The target is a HEAT repeat domain-containing protein.

Target sequence: MSCATSEAALVALDQIDRDHYADRLEAVLSDDHHAARRNALISLFKLRGEDVLDDAIGLAADPSDRVRKWAAHVLGGIDDDRARTTLEGLAMSDDSDIVALTARHARSVDPDRFRRRFAGALEEGDTLLPGEDLLNRQPTL

Starting nanobody, numbered sequentially along the chain: EVQLVESGGGVVQPGGSLRLSCVASRIDIKYLTIAWYRQTPGNQRDWLATITPKDRTNYADSVKGRFTVSRDNAKNTVYLQMNSLRPEDTALYYCRDVENNYWGQGTLVTVSS

Co-folded model of the target and the binder:
């Protein structure tokens, strides 16, 4: 189902239609495979920034700790009280150590500075995220 | 203090339908992400569905196509419509305020001949 995603593929899709691509990514947020859901959230955050707040909060309840970890990363880049409250819940109560740790660190970070680091790594070809994939119809990992 | 109260559970035959309600008090549900879970004896709570303030929904594979989560902001209530019920859907069903981590008391659903 999932396929490899790269920054170059994301840039190519951006040149076609950001809104069309974003709509397709939104559908993938409900995909059966956790890696697809995770990658779709990450890609939506890159495209829409803080507008993904509700989706990130929704995925903070995802059954996969890999998805919840990335929901915490995304929430850390959003300057919003609801993002902060969700991160507090993950930090205090999540049964996955990596999710709780990620949430704790995200609560301590300036959202604007976090977003700039996230965006900058993508522009330089760096990946902030192991196994990050673009939809070449299907994101992976 | 925020409270969530589930209702609508009961006994139903296989193939039947039930609608569960999750009523919130002391908080406006229109700003909340609400998730439904279920639990059988001896097991962890299983996530079923989530609805966001913008009405985006996600479903667990086991319930896709059979369950629908929805919201009525005027009644401060989230619903779980459960269709084509099966014996394995027998469980205690909970709603959860995801961002504030509050849980309801649960409502029992029994699917039995």
């Amino acid at each position: 189902m999932s396929c490899a995603t790269s920054e170059a593929a994301l840039v190519a899709l951006d040149q076609i239609d950001r809104d069309h691509y974003a709509d397709r990514l939104e559908a993938v947020l409900s995909d059966d495979h956790h890696a697809a859901r995770r990658n779709a959230l990450i890609s939506l955050f890159k495209l829409r920034g803080e507008d993904v707040l509700d989706d990130a909060i929704g995925l903070a309840a995802d059954p996969s700790d890999r998805v919840r970890k990335w929901a915490a990363h995304v929430l850390g880049g959003i300057d919003d009280d609801r993002a902060r409250t969700t991160l507090e819940g993950l930090a205090m109560s999540d049964d996955s150590d990596i999710v709780a740790l990620t949430a704790r660190h995200a609560r301590s970070v300036d959202p604007d500075r976090f977003r700039r680091r996230f965006a900058g790594a993508l522009e330089e070809g760096d990946t902030l995220l192991p196994g990050e994939d673009l939809l070449n119809r299907q994101p992976t990992l | 203090e925020v409270q969530l109260v589930e209702s609508g559970g009961g006994v139903v035959q296989p193939g039947g339908s039930l609608r569960l309600s999750c009523v919130a008090s002391r908080i406006d549900i229109k700003y909340l992400t609400i998730a439904w879970y279920r639990q059988t004896p001896g097991n962890q709570r299983d996530w079923l569905a989530t609805i966001t303030p913008k009405d985006r929904t996600n479903y667990a594979d086991s319930v896709k196509g059979r369950f629908t989560v929805s919201r009525d902001n005027a009644k401060n209530t989230v619903y779980l419509q459960m269709n084509s019920l099966r014996p394995e859907d027998t469980a205690l069903y909970y709603c959860r305020d995801v961002e504030n981590n509050y849980w309801g008391q649960g409502t029992l659903v029994t699917v039995s001949s």

Every structure and every effect on binding here is computed from a model of the complex rather than measured.

Taken alone, the N100S variant may well bind the target less tightly than the starting design. N100, in the binder's CDR3, only grazes target T85, yet with serine there the binder has no reliable predicted position on the target. So slight a contact does not explain the loss, and N100 stays.

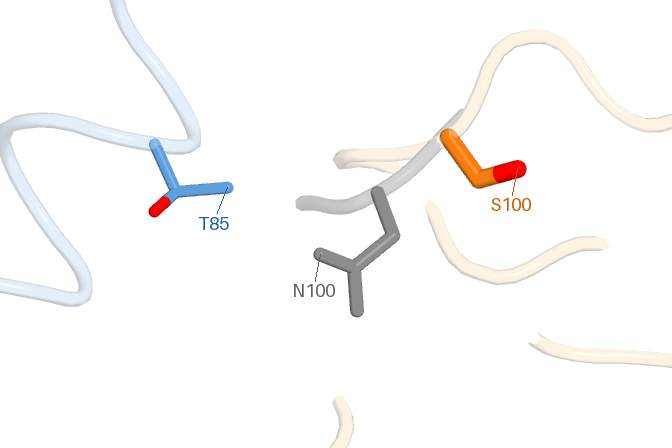
N100S laid onto the earlier design's pose near target T85, with the old side chain gray, the new one orange and the target blue. Throughout, dashed lines are the polar contacts of just the one model drawn; the text follows the consensus of the predictions, so the two can differ.

Applied to the starting design, T33D is predicted to be detrimental to binding. T33 in CDR1 rests against target I57, whereas the aspartate variant yields no dependable model of the complex. A likely reason is the cost of stripping water from a carboxylate beside a hydrophobic side chain. The replacement is dropped.

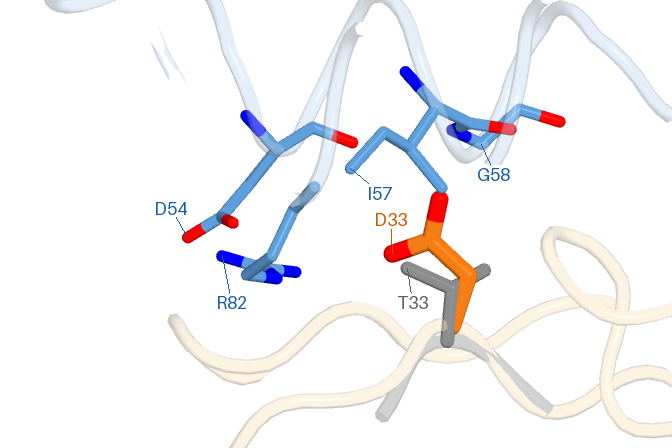
T33D laid onto the earlier design's pose, with target D54, I57, G58 and R82.

With T52R, the binder is expected to hold the target less firmly. T52 in CDR2 lies against target D54, which might seem a natural partner for arginine, but the variant's placement becomes uncertain. The site may lack room for so long a side chain, whatever its charge. T52 is kept.

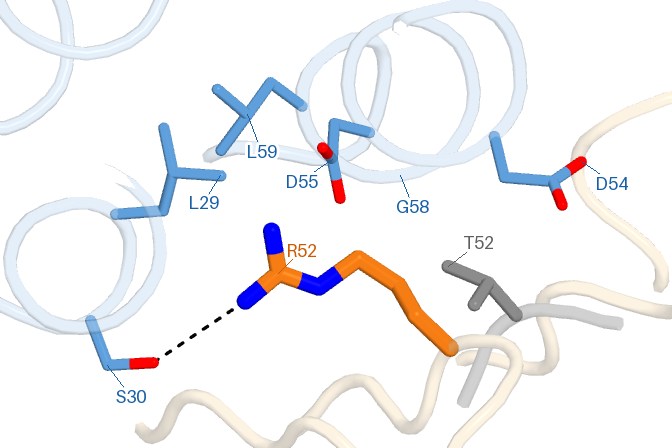
T52R with target L29, S30, D54, D55, G58 and L59.

Introducing R56M is predicted to lower binding. R56 in CDR2 lies against target E26 and D55 and forms salt bridges with both, although it also sits near the like charge of target R48. Methionine is long and flexible but neutral, and no convincing bound arrangement emerges. Losing the salt bridges probably outweighs any relief from repulsion, and R56 stays.

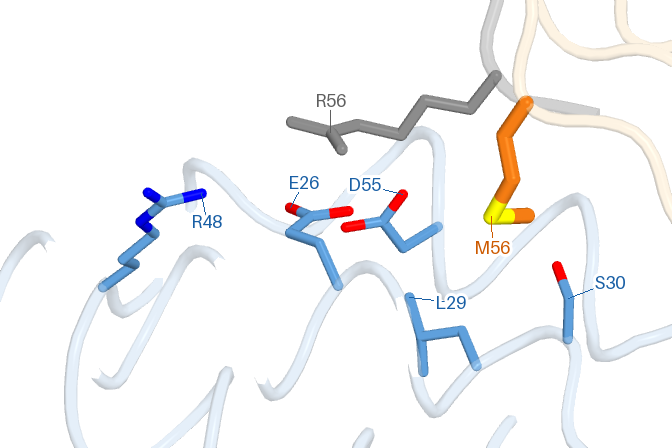
R56M with target E26, L29, S30, R48 and D55.

The R56K variant may well bind less tightly than the starting design. Lysine preserves the charge that pairs with target E26 and D55, yet the complex can no longer be modelled with confidence. At least in this design, the interface may depend on the reach or the broader hydrogen bonding of arginine. The starting sequence remains the best design so far.

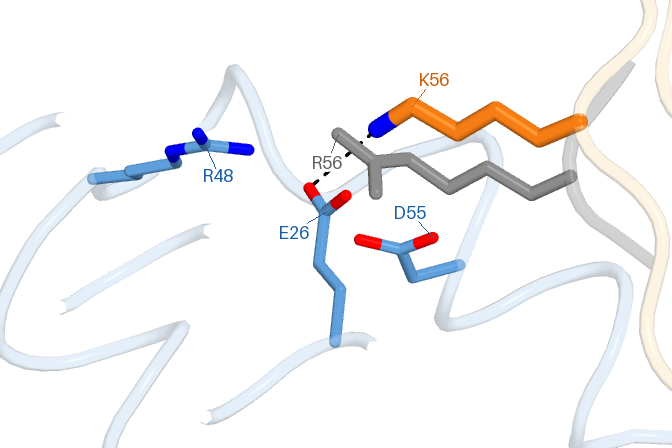
R56K with target E26, R48 and D55.

Applied to this binder, L32K is predicted to benefit binding. L32 in CDR1 has no lasting contact with the target. The new lysine comes near target R82, a like charge, and elsewhere binder K64 loses its hydrogen bond to the backbone of target S30. These changes do not account for the gain, but L32K is carried forward.

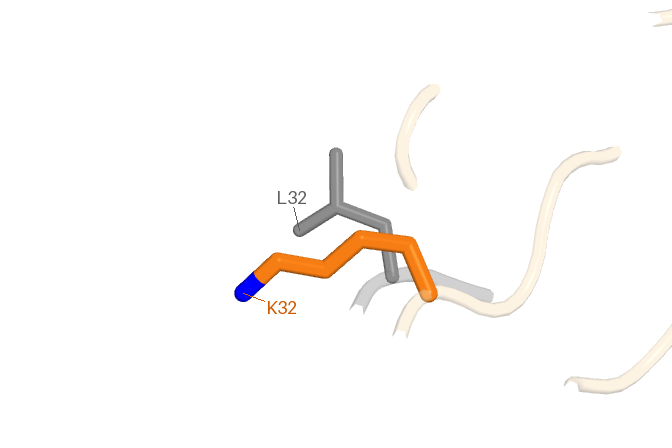
L32K, with no target residue close enough to be drawn.

With T33V, the binder is predicted to hold the target far more firmly. Threonine at this CDR1 position touches target I57, while valine lies against both I57 and D54. The two side chains have nearly the same branched shape, with a methyl replacing the hydroxyl, so the gain plausibly comes from a better hydrophobic match to I57.

The predicted gain comes despite losses in CDR2. Binder R56 gives up its hydrogen bond to the backbone of target E26 and its contact with target L29, and the backbone of binder T57 no longer bonds to target S30. T33V joins L32K in the best design so far.

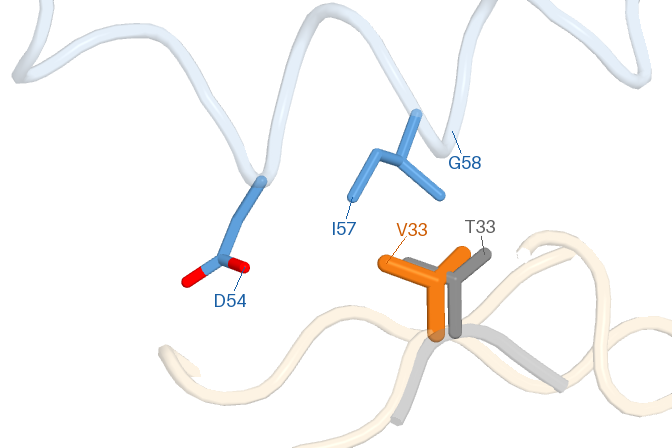
T33V with target D54, I57 and G58.

Introducing P53A/E99D is expected to raise binding. In CDR2, P53 simply rests on target D54, whereas A53 forms a backbone hydrogen bond to it, and binder T52 and the backbone of binder K54 now bond to D54 too. Proline has no amide hydrogen, so replacing it may let the loop gather its donors around the carboxylate. In CDR3, the shorter D99 no longer packs against target R82 but keeps the salt bridge to it and the contact with I57, and adds a hydrogen bond between its backbone and that of target T86.

Elsewhere, binder V33 trades its contact with target D54 for one with G58, binder K32 is no longer close to target R82, and binder N58 loses its hydrogen bond to the backbone of target L29. The credit cannot be divided between the replacements, and both are carried forward.

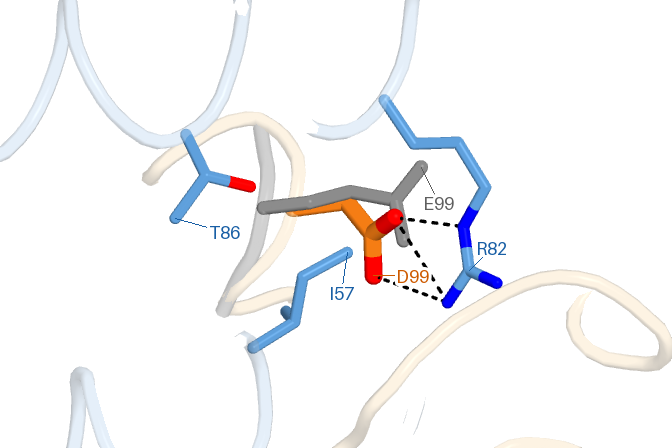
E99D with target I57, R82 and T86.

Taken alone, the Y31E variant may well bind about as tightly as the best design so far. Position 31 in CDR1 bonds to target R82 through its backbone, which glutamate offers just as tyrosine does. The new charge forms no salt bridge, and an added hydrogen bond from the backbone of binder D99 to target T86 brings no evident advantage. Y31 is retained.

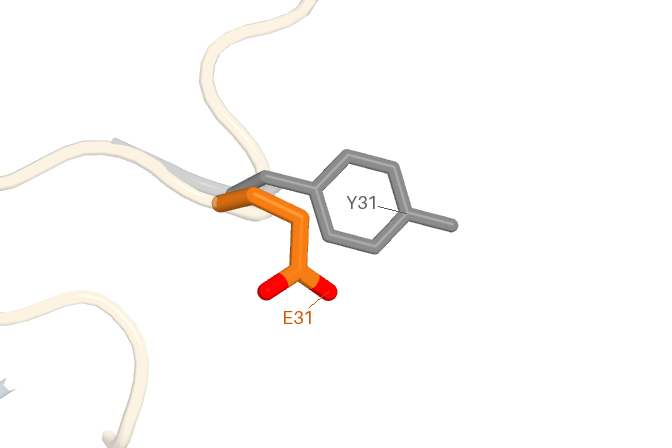
Y31E, with no target residue near enough to be shown.

The reversion V33T is predicted to be detrimental to binding. Valine lies against target I57 and G58, while threonine keeps only I57. Binder T52, A53 and K54 all lose their hydrogen bonds to target D54, and binder K32 again approaches target R82, although K54 gains a bond to the backbone of target D51. The result supports a preference for a nonpolar side chain here and suggests that its fit helps to seat CDR2. V33 stays.

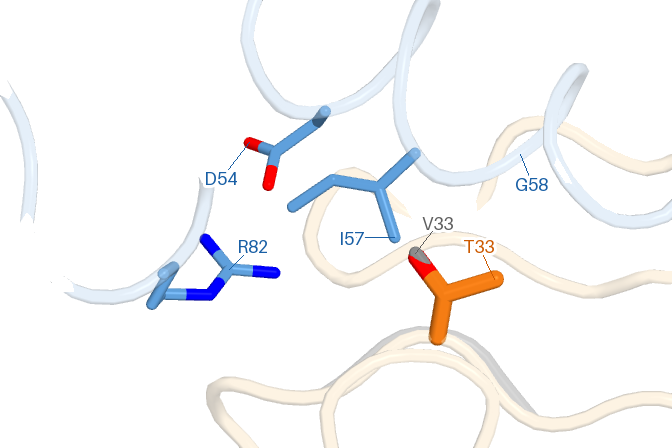
V33T with target D54, I57, G58 and R82.

With Y31W/A53N, the binder is expected to hold the target far less firmly. W31 keeps the backbone hydrogen bond to target R82, and N53 keeps the one to target D54 while also pressing against that residue. The contacts therefore leave the large loss unexplained. Both side chains are bigger than those they replace and may crowd the interface, but neither can be singled out. The pair is dropped.

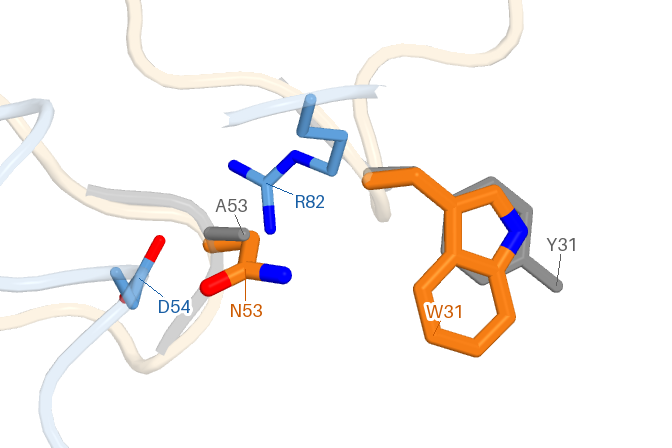
Y31W/A53N with target D54 and R82.

Introducing R56K, this time into the design carrying L32K/T33V/P53A/E99D, is predicted to leave binding about the same. Lysine keeps the salt bridges to target E26 and D55 without arginine's packing against them. Since the same replacement fares worse in the starting design, an interface better supported elsewhere may need little more than a positive charge here. With nothing gained, R56 remains.

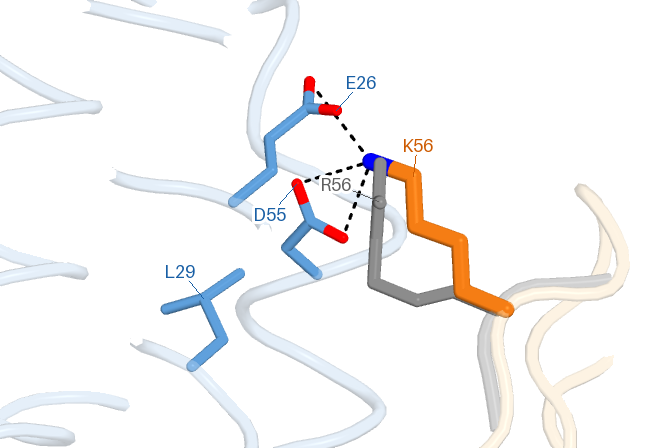
R56K with target E26, L29 and D55.

The Y31D/A53S variant may well bind about as tightly as the best design so far. The backbone hydrogen bonds from binder position 31 to target R82 and from position 53 to target D54 persist, and the serine hydroxyl adds its own bond to D54. Such a bond can earn little when it merely replaces bonds to water, though the replacements could also offset each other. Neither is adopted.

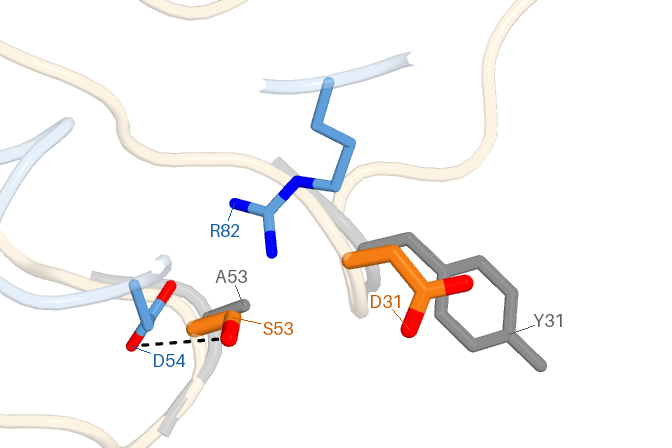
Y31D/A53S with target D54 and R82.

Applied together, A53Q/K54F are predicted to be strongly detrimental to binding. Binder A53 and K54 both hold target D54 through backbone hydrogen bonds, and K54 also lies against it. The variant has no trustworthy bound model. Added bulk may disturb this turn of CDR2, and removing a positive charge near target D51 and D54 may also cost, but the effects cannot be separated. The pair is set aside.

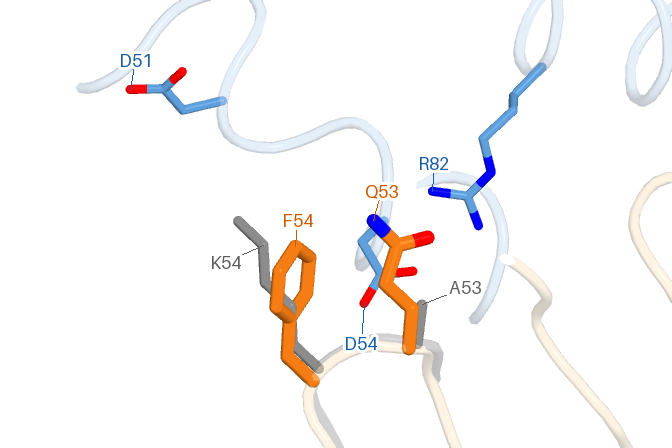
A53Q/K54F laid onto the earlier design's pose, with target D51, D54 and R82.

With N100V, the binder is expected to hold the target about as firmly as before. Valine, like asparagine, only brushes target T85, and the backbone of neighbouring binder D99 gains a hydrogen bond to T85. The side chain probably covers too little of the target for its hydrophobicity to pay. N100 is kept.

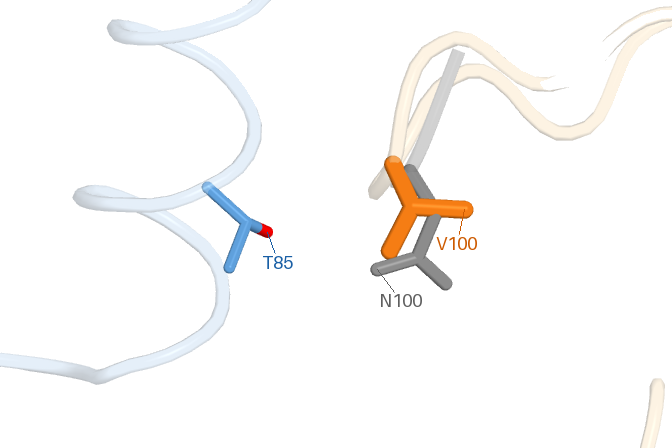
N100V with target T85.

Introducing K54W is predicted to lower binding sharply. Binder K54 rests against target D54 and bonds to it through the backbone, whereas the tryptophan variant cannot be placed reliably. This single replacement shows that a change at position 54 is enough for a large predicted loss. A bulky, uncharged ring presumably suits this acidic patch much less than a flexible cation does, and K54 stays.

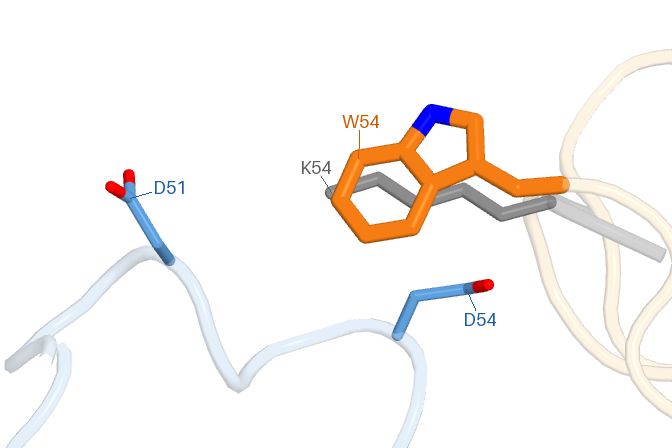
K54W laid onto the earlier design's pose, with target D51 and D54.

The best design overall carries L32K/T33V/P53A/E99D. It is predicted to bind far better than the starting nanobody, and its interface is modelled with confidence.

Final sequence: EVQLVESGGGVVQPGGSLRLSCVASRIDIKYKVIAWYRQTPGNQRDWLATITAKDRTNYADSVKGRFTVSRDNAKNTVYLQMNSLRPEDTALYYCRDVDNNYWGQGTLVTVSS

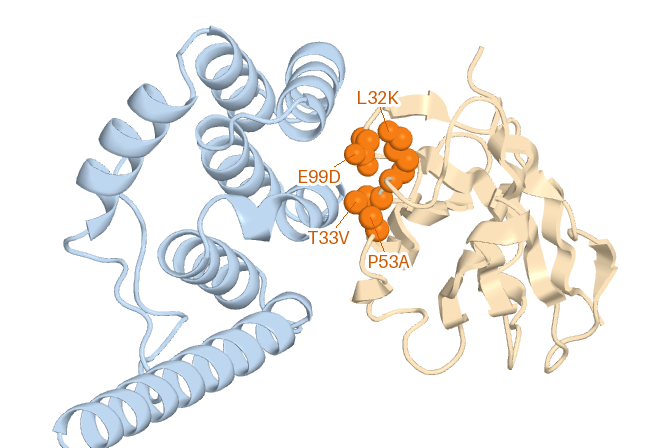
The whole final complex, with the target pale blue, the binder pale orange and the side chains that differ from the start as orange spheres.

The predictions favor a binder that combines compact nonpolar packing with well-placed polar groups. Target I57, G58 and A61 are met by binder V33 and V98, and the clearest preference is at position 33, where valine outperforms threonine in two different backgrounds and aspartate fares poorly. Target D54 is held by hydrogen bonds from binder T52 and the backbone of positions 53 and 54. The favored designs have threonine at 52, a small residue with a free amide hydrogen at 53, such as alanine or serine, and lysine at 54.

Around these contacts, the predictions favor a positive charge at binder position 56 for target E26 and D55, with arginine the safer choice. They also favor lysine at 32, for reasons the contacts do not reveal. Binder D99 pairs with target R82, although its advantage over glutamate is not isolated. Binder W47 against target P63, N58 against S30, K64 with D32 and N101 at G89 and S93 extend the modelled interface but are untested. Binder position 31 acts through its backbone and tolerates acidic side chains, and position 100 accepts valine without gain.

The changes the predictions disfavor are a polar or charged residue at binder position 33, arginine at 52, loss of the charge at 56 and an aromatic ring at 54. Serine at 100 also fares worse in the starting design, and tryptophan at 31 and asparagine or glutamine at 53 deserve caution, though these last three appear only in paired replacements.